# Editing a nanobody against the S1 motif domain of exoribonuclease 2

The target is the S1 motif domain of exoribonuclease 2 from Vibrio vulnificus.

Target sequence: QTLFTGEIFDINRAGMRIRLLENGAAAFIPGSLIIDNKERIECNGDLGTVSIDKEVVYKLGDVLEVVLADVNQENRSLVAKPT

Starting nanobody (VHH), numbered sequentially along the chain: DVQLVESGGGLVQAGGSLRVSCAASGRPISRFGVGWFRQAPGKEREFVAAIARSDLVTYYADSVKGRFTISRDSAKNTVYLQMNSLKPEDTAVYYCAAPYFITLSGYNDPSRYSYWGQGTQVTVSS

Backbone model:
């Protein structure tokens, strides 16, 4: 359960992509791993924001703490979740 | 939802030390990030320090690096700001703040914080 620090470099409707500051690797944070209630979250790629209950909680360029949740074996990508 | 109360402010001579506290209620302090800001008369509120949900992730304004230390005591539901080598320029009302959501993001931007304490005055005399 190693903590990493991620910097958000991309946001789309499915979630956000981060670059891990410790090693430079990219990881994906699906919206469902931010909050397990899809009606409360909006990931807006045009604005570069993630909102919960219409409150902006993440923006492009933000840093946050994550743990690695899974490795996507189909395309060898990392999945992370906020801690 | 969460209430924050600062304490520990006071008058201290330049070169001295002081610890201010931010006691939380309504949510466990271990579940969210906390930032400290300060505002001197006639100045805008400025970032001082922040601690993420992980105690290992801390941020400091350049003007306080090496002198101030932020820490968390989850058993007391409190975040501390230890201020050493104080200067008259550190005189301000100190506020603690927490984000709407549990993750600390945009740590140095006061608009990213939704919950604020009422502040504690720190005065550093020469």
């Amino acid at each position: 359960q190693t903590l990493f620090t991620g910097e958000i470099f991309d946001i789309n409707r499915a979630g956000m992509r981060i670059r891990l500051l410790e090693n430079g690797a990219a990881a994906f944070i699906p919206g469902s791993l931010i909050i397990d209630n899809k009606e409360r979250i909006e990931c807006n790629g045009d604005l570069g924001t993630v909102s919960i209950d219409k409150e902006v909680v993440y923006k492009l360029g933000d840093v946050l703490e994550v743990v690695l949740a899974d490795v996507n074996q189909e395309n060898r990508s990392l999945v992370a979740k906020p801690t | 939802d969460v209430q924050l109360v600062e304490s520990g402010g006071g008058l201290v001579q330049a070169g001295g030390s002081l610890r201010v506290s931010c006691a939380a209620s309504g949510r466990p302090i271990s579940r969210f990030g906390v930032g400290w800001f300060r505002q001197a008369p006639g100045k805008e509120r400025e970032f001082v320090a922040a601690i993420a949900r992980s105690d290992l992730v801390t941020y400091y304004a350049d003007s306080v690096k090496g002198r101030f230390t932020i820490s968390r005591d989850s058993a007391k539901n409190t975040v501390y700001l230890q201020m050493n080598s104080l200067k008259p320029e550190d005189t301000a009302v100190y506020y603690c703040a927490a984000p709407y959501f549990i993750t600390l993001s945009g740590y140095n931007d006061p608009s990213r914080y939704s919950y604020w304490g009422q502040g504690t005055q720190v005065t550093v005399s020469s």

All structures and outcomes here are computed predictions, and none has been checked by experiment.

## Mutant 1: Ser54Gly

Ser54Gly, in CDR2, outperforms the starting design in silico. The serine's backbone hydrogen-bonds to target Glu65, whereas the glycine makes no lasting contact with the target. The contacts do not explain the gain, though glycine may let the loop settle more easily. This mutant becomes the template, the best design so far, on which further edits are made.

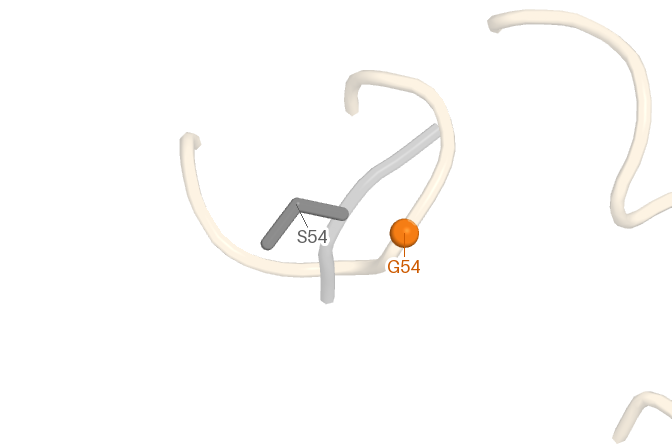
Ser54Gly, with the old binder laid onto the new pose, the old side chain gray and the new residue orange; no target residue (blue in these close-ups) is near enough to draw. Dashes in these pictures mark polar contacts in a single prediction; a bond that most other predictions lack is treated as absent in the text.

## Mutant 2: Ala52Ser + Gly54Ser + Phe101Arg

Together, Ala52Ser + Gly54Ser + Phe101Arg outperform the template by a wide margin in silico. In CDR3, Phe101 lies against target Ile34, Ile52, Val57, Tyr58 and Pro82. Arg101 keeps the Tyr58 contact and hydrogen-bonds to the backbone of target Ile34. In CDR2, two previously unengaged positions now reach target Thr83, with Ser52 grazing it and the restored Ser54 resting against it.

Arginine's hydrocarbon stem and polar tip plausibly suit a nonpolar patch bordered by exposed backbone, but the gain cannot be assigned to one edit. All three are carried into the new template.

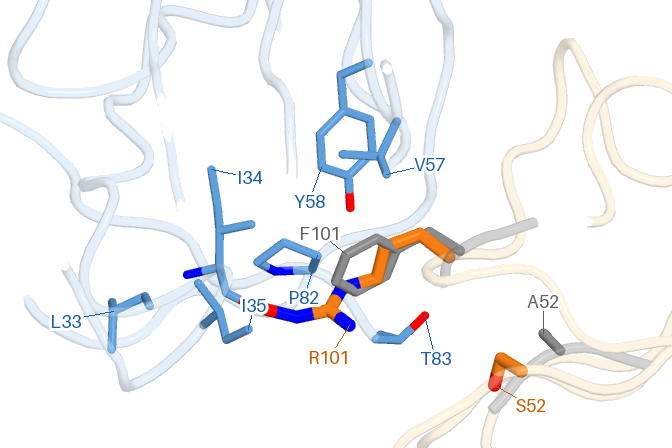
Phe101Arg and Ala52Ser, with target residues including Ile34, Tyr58, Pro82 and Thr83.

## Mutant 3: Leu56Asp

Leu56Asp falls far below the template in silico. This CDR2 leucine sits against target Leu3, while the aspartate finds no stable partner. The pose shifts, and binder Val57 leaves target Glu65, binder Tyr100 loses its hydrogen bond to target Asp53, and binder Arg101 comes off target Tyr58. A small hydrophobic contact may therefore help position the whole nanobody, a job that a short, charged side chain would do poorly. The template is unchanged.

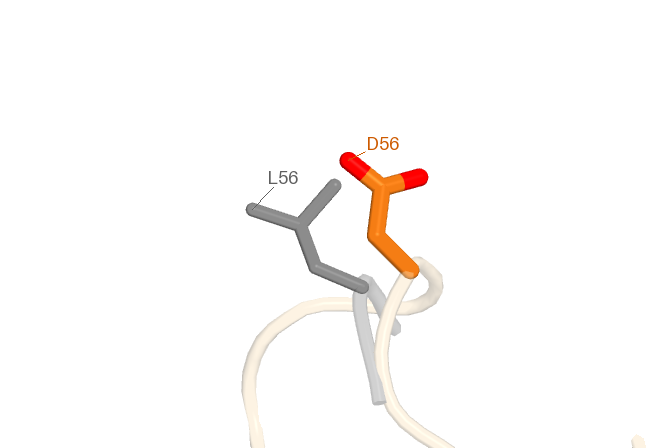
Leu56Asp, with the old binder laid onto the new pose and no target residue near enough to draw.

## Mutant 4: Tyr100Leu + Arg101Ile + Thr103Gly

With Tyr100Leu + Arg101Ile + Thr103Gly, the design underperforms heavily in silico. It cannot be placed reliably on the target, so its contacts are unknown. In the template, Tyr100 meets target Ile52 and Val57 and hydrogen-bonds to target Asp53, Arg101 bonds to the target backbone, and Thr103 rests on target Tyr58 and Leu64. Removing the polar groups from this CDR3 stretch probably costs too much at once. The edits are dropped.

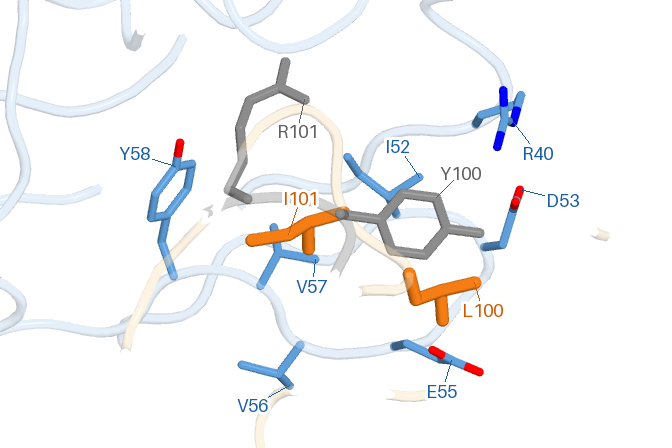
Arg101Ile and Tyr100Leu, with the mutant laid onto the earlier pose near target Ile52, Asp53, Val57 and Tyr58.

## Mutant 5: Pro99Val + Tyr100Arg + Ile102Leu

The CDR3 combination Pro99Val + Tyr100Arg + Ile102Leu outperforms the template in silico. Like the tyrosine, Arg100 lies along target Ile52 and Val57, but it replaces the hydrogen bond to target Asp53 with salt bridges to target Glu39, Asp53 and Glu55. Binder positions 99 and 102 make no persistent contact before or after.

Elsewhere, binder Arg31 and Arg53 gain salt bridges to target Asp36, and binder Arg101 to target Glu39. Binder Arg27 no longer sits near the like-charged target Arg40, while binder Thr103 loses target Leu64. Better charge matching with this acidic surface is the likely reason for the gain, although the other two edits may help by reshaping the loop. This mutant becomes the template.

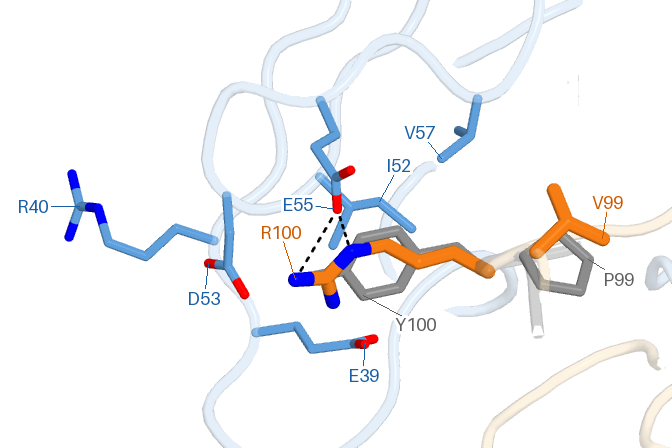
Tyr100Arg and Pro99Val, with target residues including Glu39, Ile52, Asp53 and Glu55.

## Mutant 6: Ser114Trp

Ser114Trp underperforms the template in silico. The serine, late in CDR3, hydrogen-bonds to target Glu55, whereas tryptophan only leans against it. Binder Arg100 gains packing with target Asp53, and binder Thr103 with target Leu64, apparently without making up the difference. A small hydroxyl seems a better partner for this carboxylate than a bulky ring, and Ser114 stays.

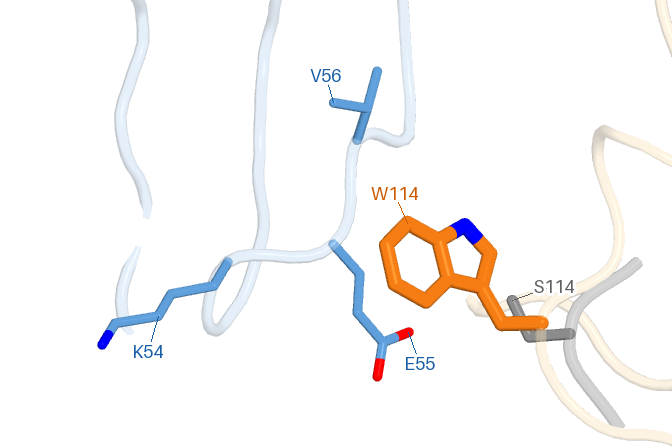
Ser114Trp beside target Lys54, Glu55 and Val56.

## Mutant 7: Arg31Lys + Arg101Lys + Leu104Pro

In silico, Arg31Lys + Arg101Lys + Leu104Pro underperforms by a large margin, and no trustworthy pose emerges. In the template, Arg31 of CDR1 pairs with target Asp36, Arg101 reaches target Glu39 and the Ile34 backbone, and Leu104 makes a main-chain hydrogen bond with target Val63.

Lysine keeps the charge but lacks arginine's broad hydrogen-bonding head. Proline has no backbone NH and restricts the loop, which could disrupt the main-chain pairing. Either change might be responsible, and none of the edits is kept.

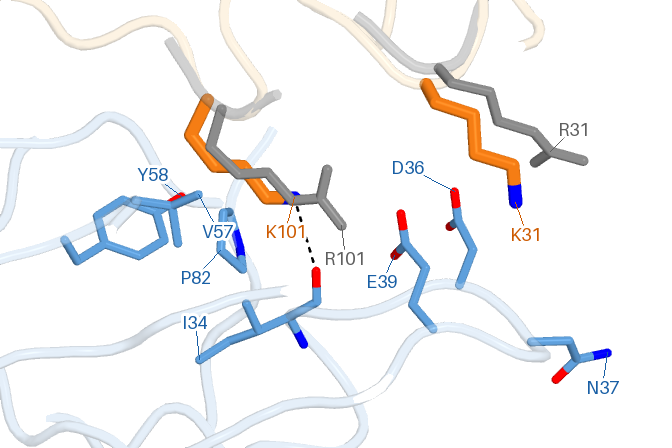
Arg101Lys and Arg31Lys, with target residues including Ile34, Asp36, Glu39 and Tyr58.

## Mutant 8: Val57Lys

The CDR2 edit Val57Lys performs worse than the template in silico. Binder Val57 touches target Leu3 and Glu65. Lysine forms a salt bridge with that glutamate but gives up the leucine. Binder Ser54 also loses target Thr83, while binder Tyr115 settles against target Glu55. The new charge pair seems to be worth less than the CDR2 packing it displaces, so the valine is retained.

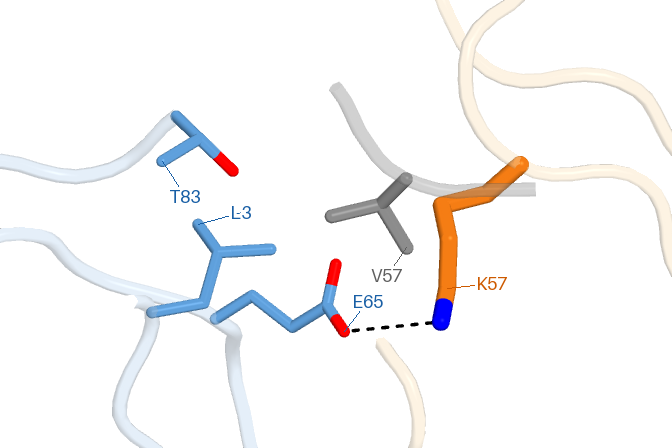
Val57Lys among target Leu3, Glu65 and Thr83.

## Mutant 9: Arg31Ser

Arg31Ser performs about level with the template in silico. The arginine packs against target Asp36 and forms a salt bridge with it, while serine only brushes it. This bridge appears dispensable, perhaps because binder Arg53 pairs with the same aspartate. With nothing gained, the template keeps Arg31.

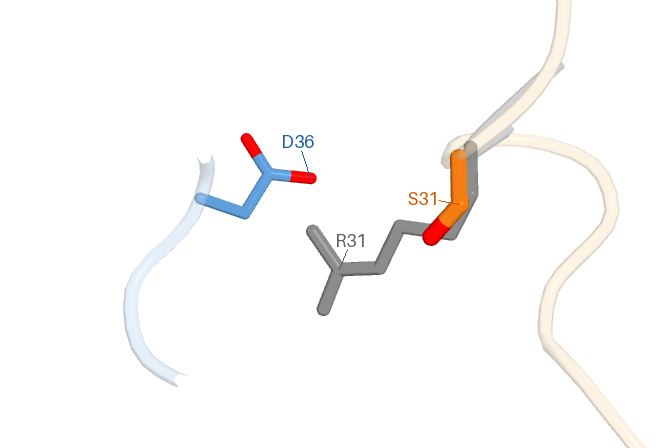
Arg31Ser next to target Asp36.

## Mutant 10: Leu104Asp

Leu104Asp leaves in silico performance essentially unchanged. Aspartate preserves the main-chain hydrogen bond and packing with target Val63. It also reaches target Leu64 and Glu65, though this puts like charges close together, and binder Val57 loses target Leu3. Tolerance of so different a side chain suggests that this CDR3 position works mainly through its backbone. The edit is not adopted.

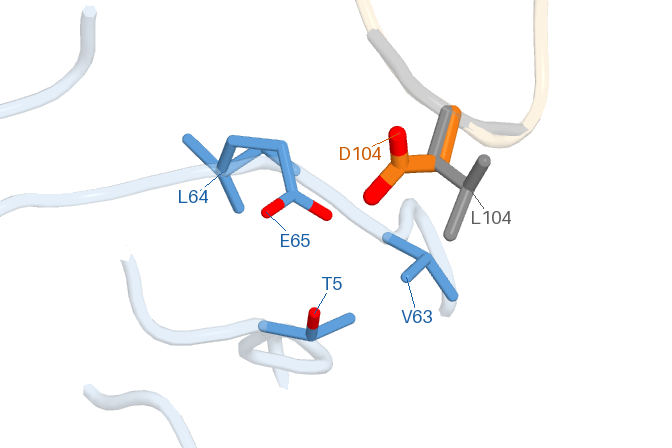
Leu104Asp with target Thr5, Val63, Leu64 and Glu65.

## Mutant 11: Leu104Val

Leu104Val roughly matches the template in silico. Valine holds the same backbone bond to target Val63 and adds contact with target Leu64 and Glu65, this time without a charge conflict. The added packing brings no evident benefit, which supports the idea that the main chain matters most here. Leu104 remains.

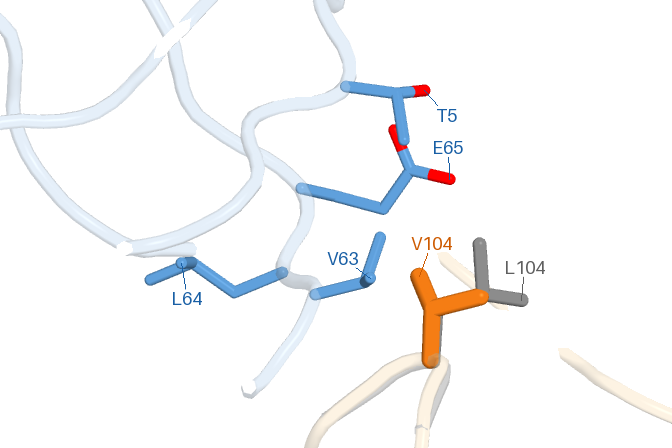
Leu104Val with target Thr5, Val63, Leu64 and Glu65.

## Mutant 12: Arg53Phe + Ser54Pro + Tyr115Asn

Arg53Phe + Ser54Pro + Tyr115Asn greatly underperforms in silico. In CDR2, Phe53 trades the salt bridge with target Asp36 for a glancing touch on target Thr83, which Pro54 contacts as the serine did. In CDR3, Asn115 loses the tyrosine's faint contact with target Glu55.

Binder Val57 comes away from target Leu3 and Glu65, although binder Asp55 gains target Thr83 and binder Leu104 gains target Leu64 and Glu65. The missing charge and a proline-constrained CDR2 are both plausible causes. The template stands.

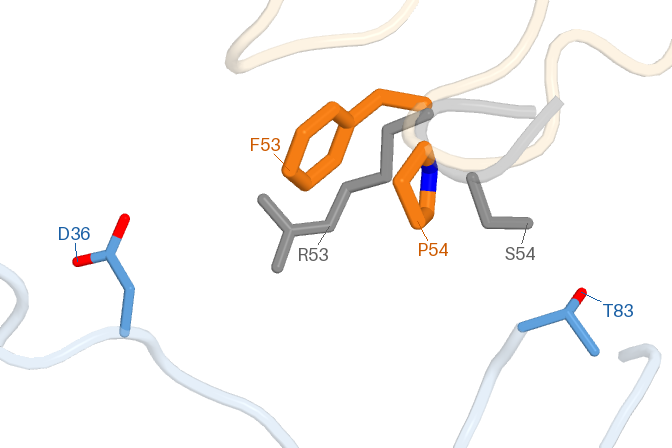
Arg53Phe and Ser54Pro near target Asp36 and Thr83.

## Mutant 13: Tyr59Phe

Tyr59Phe, in CDR2, underperforms the template in silico. Tyrosine only just reaches target Glu65, and without the hydroxyl the ring has no regular partner. Binder Val57 also slips off target Leu3. These small changes explain the result only partly, though the hydroxyl may help seat this edge of the interface. Tyr59 is kept.

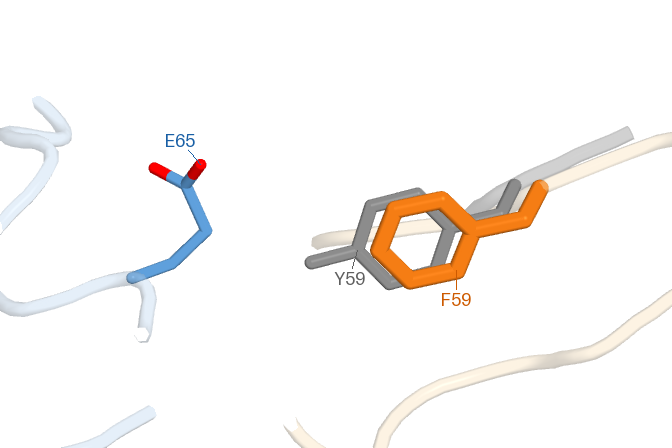
Tyr59Phe beside target Glu65.

## Mutant 14: Arg53Leu + Leu56Pro + Ser114Asn

The mutant carrying Arg53Leu + Leu56Pro + Ser114Asn trails far behind the template in silico. Leu53 loses the salt bridge to target Asp36 and merely skims target Thr83. Pro56 gives up the leucine's contacts with target Leu3 and Thr83, and Asn114 touches target Glu55 without the serine's hydrogen bond.

Binder Ser54 and Arg100 lose packing with target Thr83 and Val57, respectively, and binder Asp1 approaches the like-charged target Glu55. Extra packing by binder Leu104 does not offset this. The losses at binder positions 56 and 114 echo the earlier single edits, but their shares cannot be separated. All three edits are discarded.

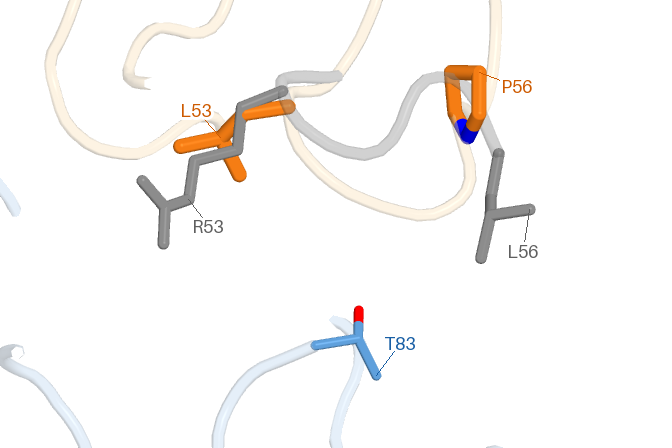
Leu56Pro and Arg53Leu near target Thr83, with the old binder laid onto the new pose.

## Mutant 15: Leu56Ile + Arg101Pro + Thr103Ala

Leu56Ile + Arg101Pro + Thr103Ala produces a steep drop in performance in silico. Ile56 keeps target Leu3 but not Thr83, and Ala103 still meets target Tyr58. Pro101 stays against target Val57 and Tyr58, but loses the arginine's bond to the target Ile34 backbone, its salt bridge to Glu39 and its contact with Ile52.

Binder Arg27 now pairs with target Glu39, binder Arg112 moves clear of target Lys59, and binder Arg100 loses target Val57. The lost polar contacts of Arg101 are a likely cause, though that edit is not tested alone. The template is retained.

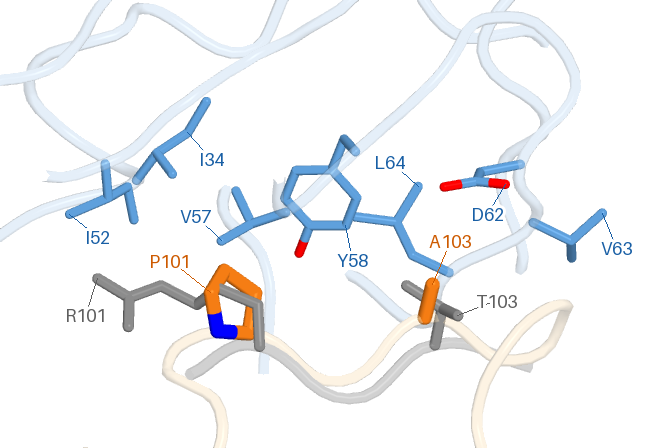
Arg101Pro and Thr103Ala, with target residues including Ile34, Ile52, Val57 and Tyr58.

## Mutant 16: Arg101Tyr + Leu104Ile + Ser114Arg

Combining Arg101Tyr + Leu104Ile + Ser114Arg gives a design that underperforms in silico. Tyr101 keeps the hydrogen bond to the target Ile34 backbone and nestles among target Ile34, Tyr58, Pro82 and Thr83, but cannot form the salt bridge to Glu39. Ile104 maintains the main-chain bond to target Val63.

Arg114 forms a salt bridge with target Glu55, while binder Arg100 gives up its bridges to target Asp53 and Glu55 and turns to Asp36 and the Ile34 backbone. The edits seem to redistribute charge pairs without improving the fit, and they are not carried forward.

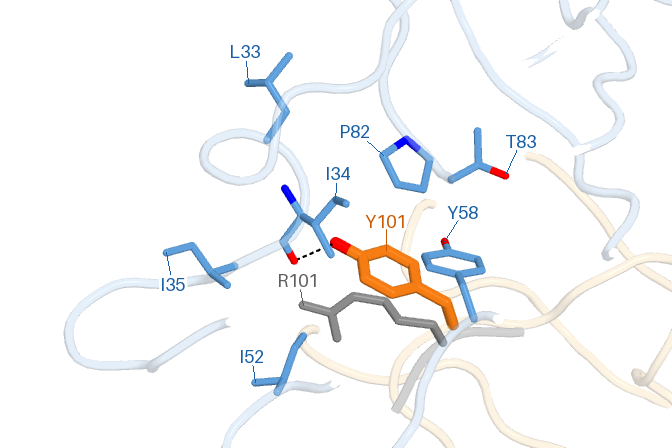
Arg101Tyr, with target residues including Ile34, Tyr58, Pro82 and Thr83.

## Mutant 17: Ser52Gln

With Ser52Gln, the nanobody underperforms the template in silico. The serine lightly touches target Thr83, while the longer glutamine hydrogen-bonds to target Glu65, as binder Tyr59 now does too. However, binder Ser54 loses target Thr83 and binder Arg100 loses target Val57. As with Val57Lys, a new polar link to this glutamate appears to cost packing elsewhere. Ser52 stays.

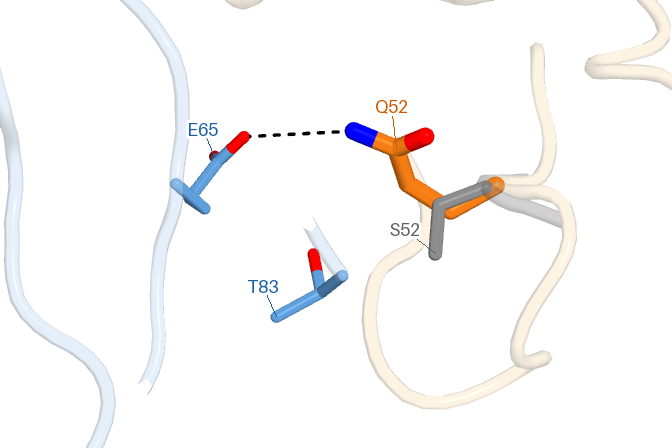
Ser52Gln with target Glu65 and Thr83.

## The best design and what the target favors

Mutant 5 is the best design overall. It far outperforms the starting nanobody in silico, and its interface is predicted with confidence. It differs from the start by Ala52Ser + Pro99Val + Tyr100Arg + Phe101Arg + Ile102Leu.

Final sequence: DVQLVESGGGLVQAGGSLRVSCAASGRPISRFGVGWFRQAPGKEREFVAAISRSDLVTYYADSVKGRFTISRDSAKNTVYLQMNSLKPEDTAVYYCAAVRRLTLSGYNDPSRYSYWGQGTQVTVSS

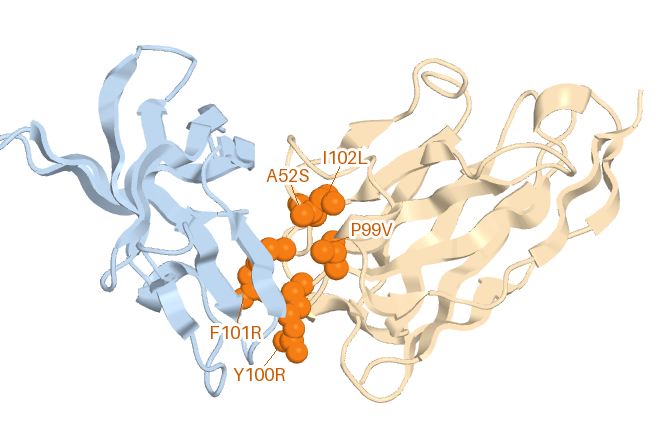
The whole final complex, with the target pale blue, the binder pale orange and the side chains that differ from the start as orange spheres.

The predictions favor a CDR3 with long, positively charged side chains at positions 100 and 101. Arginines there lie across target Ile52, Val57 and Tyr58 while their tips reach target Glu39, Asp53, Glu55 and the Ile34 backbone. Each arrives alongside other edits, so their individual importance is inferred. Further along, binder Thr103 rests on target Tyr58, binder positions 104 and 105 pair with the backbone of target Val63, and binder Ser105 and Arg112 engage target Asp62. Position 104 accepts leucine, valine or aspartate, while position 114 does best, among the residues tried, with a serine bonded to target Glu55.

In CDR2, the predictions favor a small residue at 52, nonpolar side chains at 56 and 57 against target Leu3, and tyrosine over phenylalanine at 59. Binder Arg53 supplies a charge partner for target Asp36, whereas Arg31 in CDR1 can give way to serine at little predicted cost.

They argue against aspartate at binder position 56, tryptophan at 114, and new polar links to target Glu65 that sacrifice existing packing. They also caution against proline at contacting loop positions, since every mutant that introduces one falls far behind, although always with other edits present.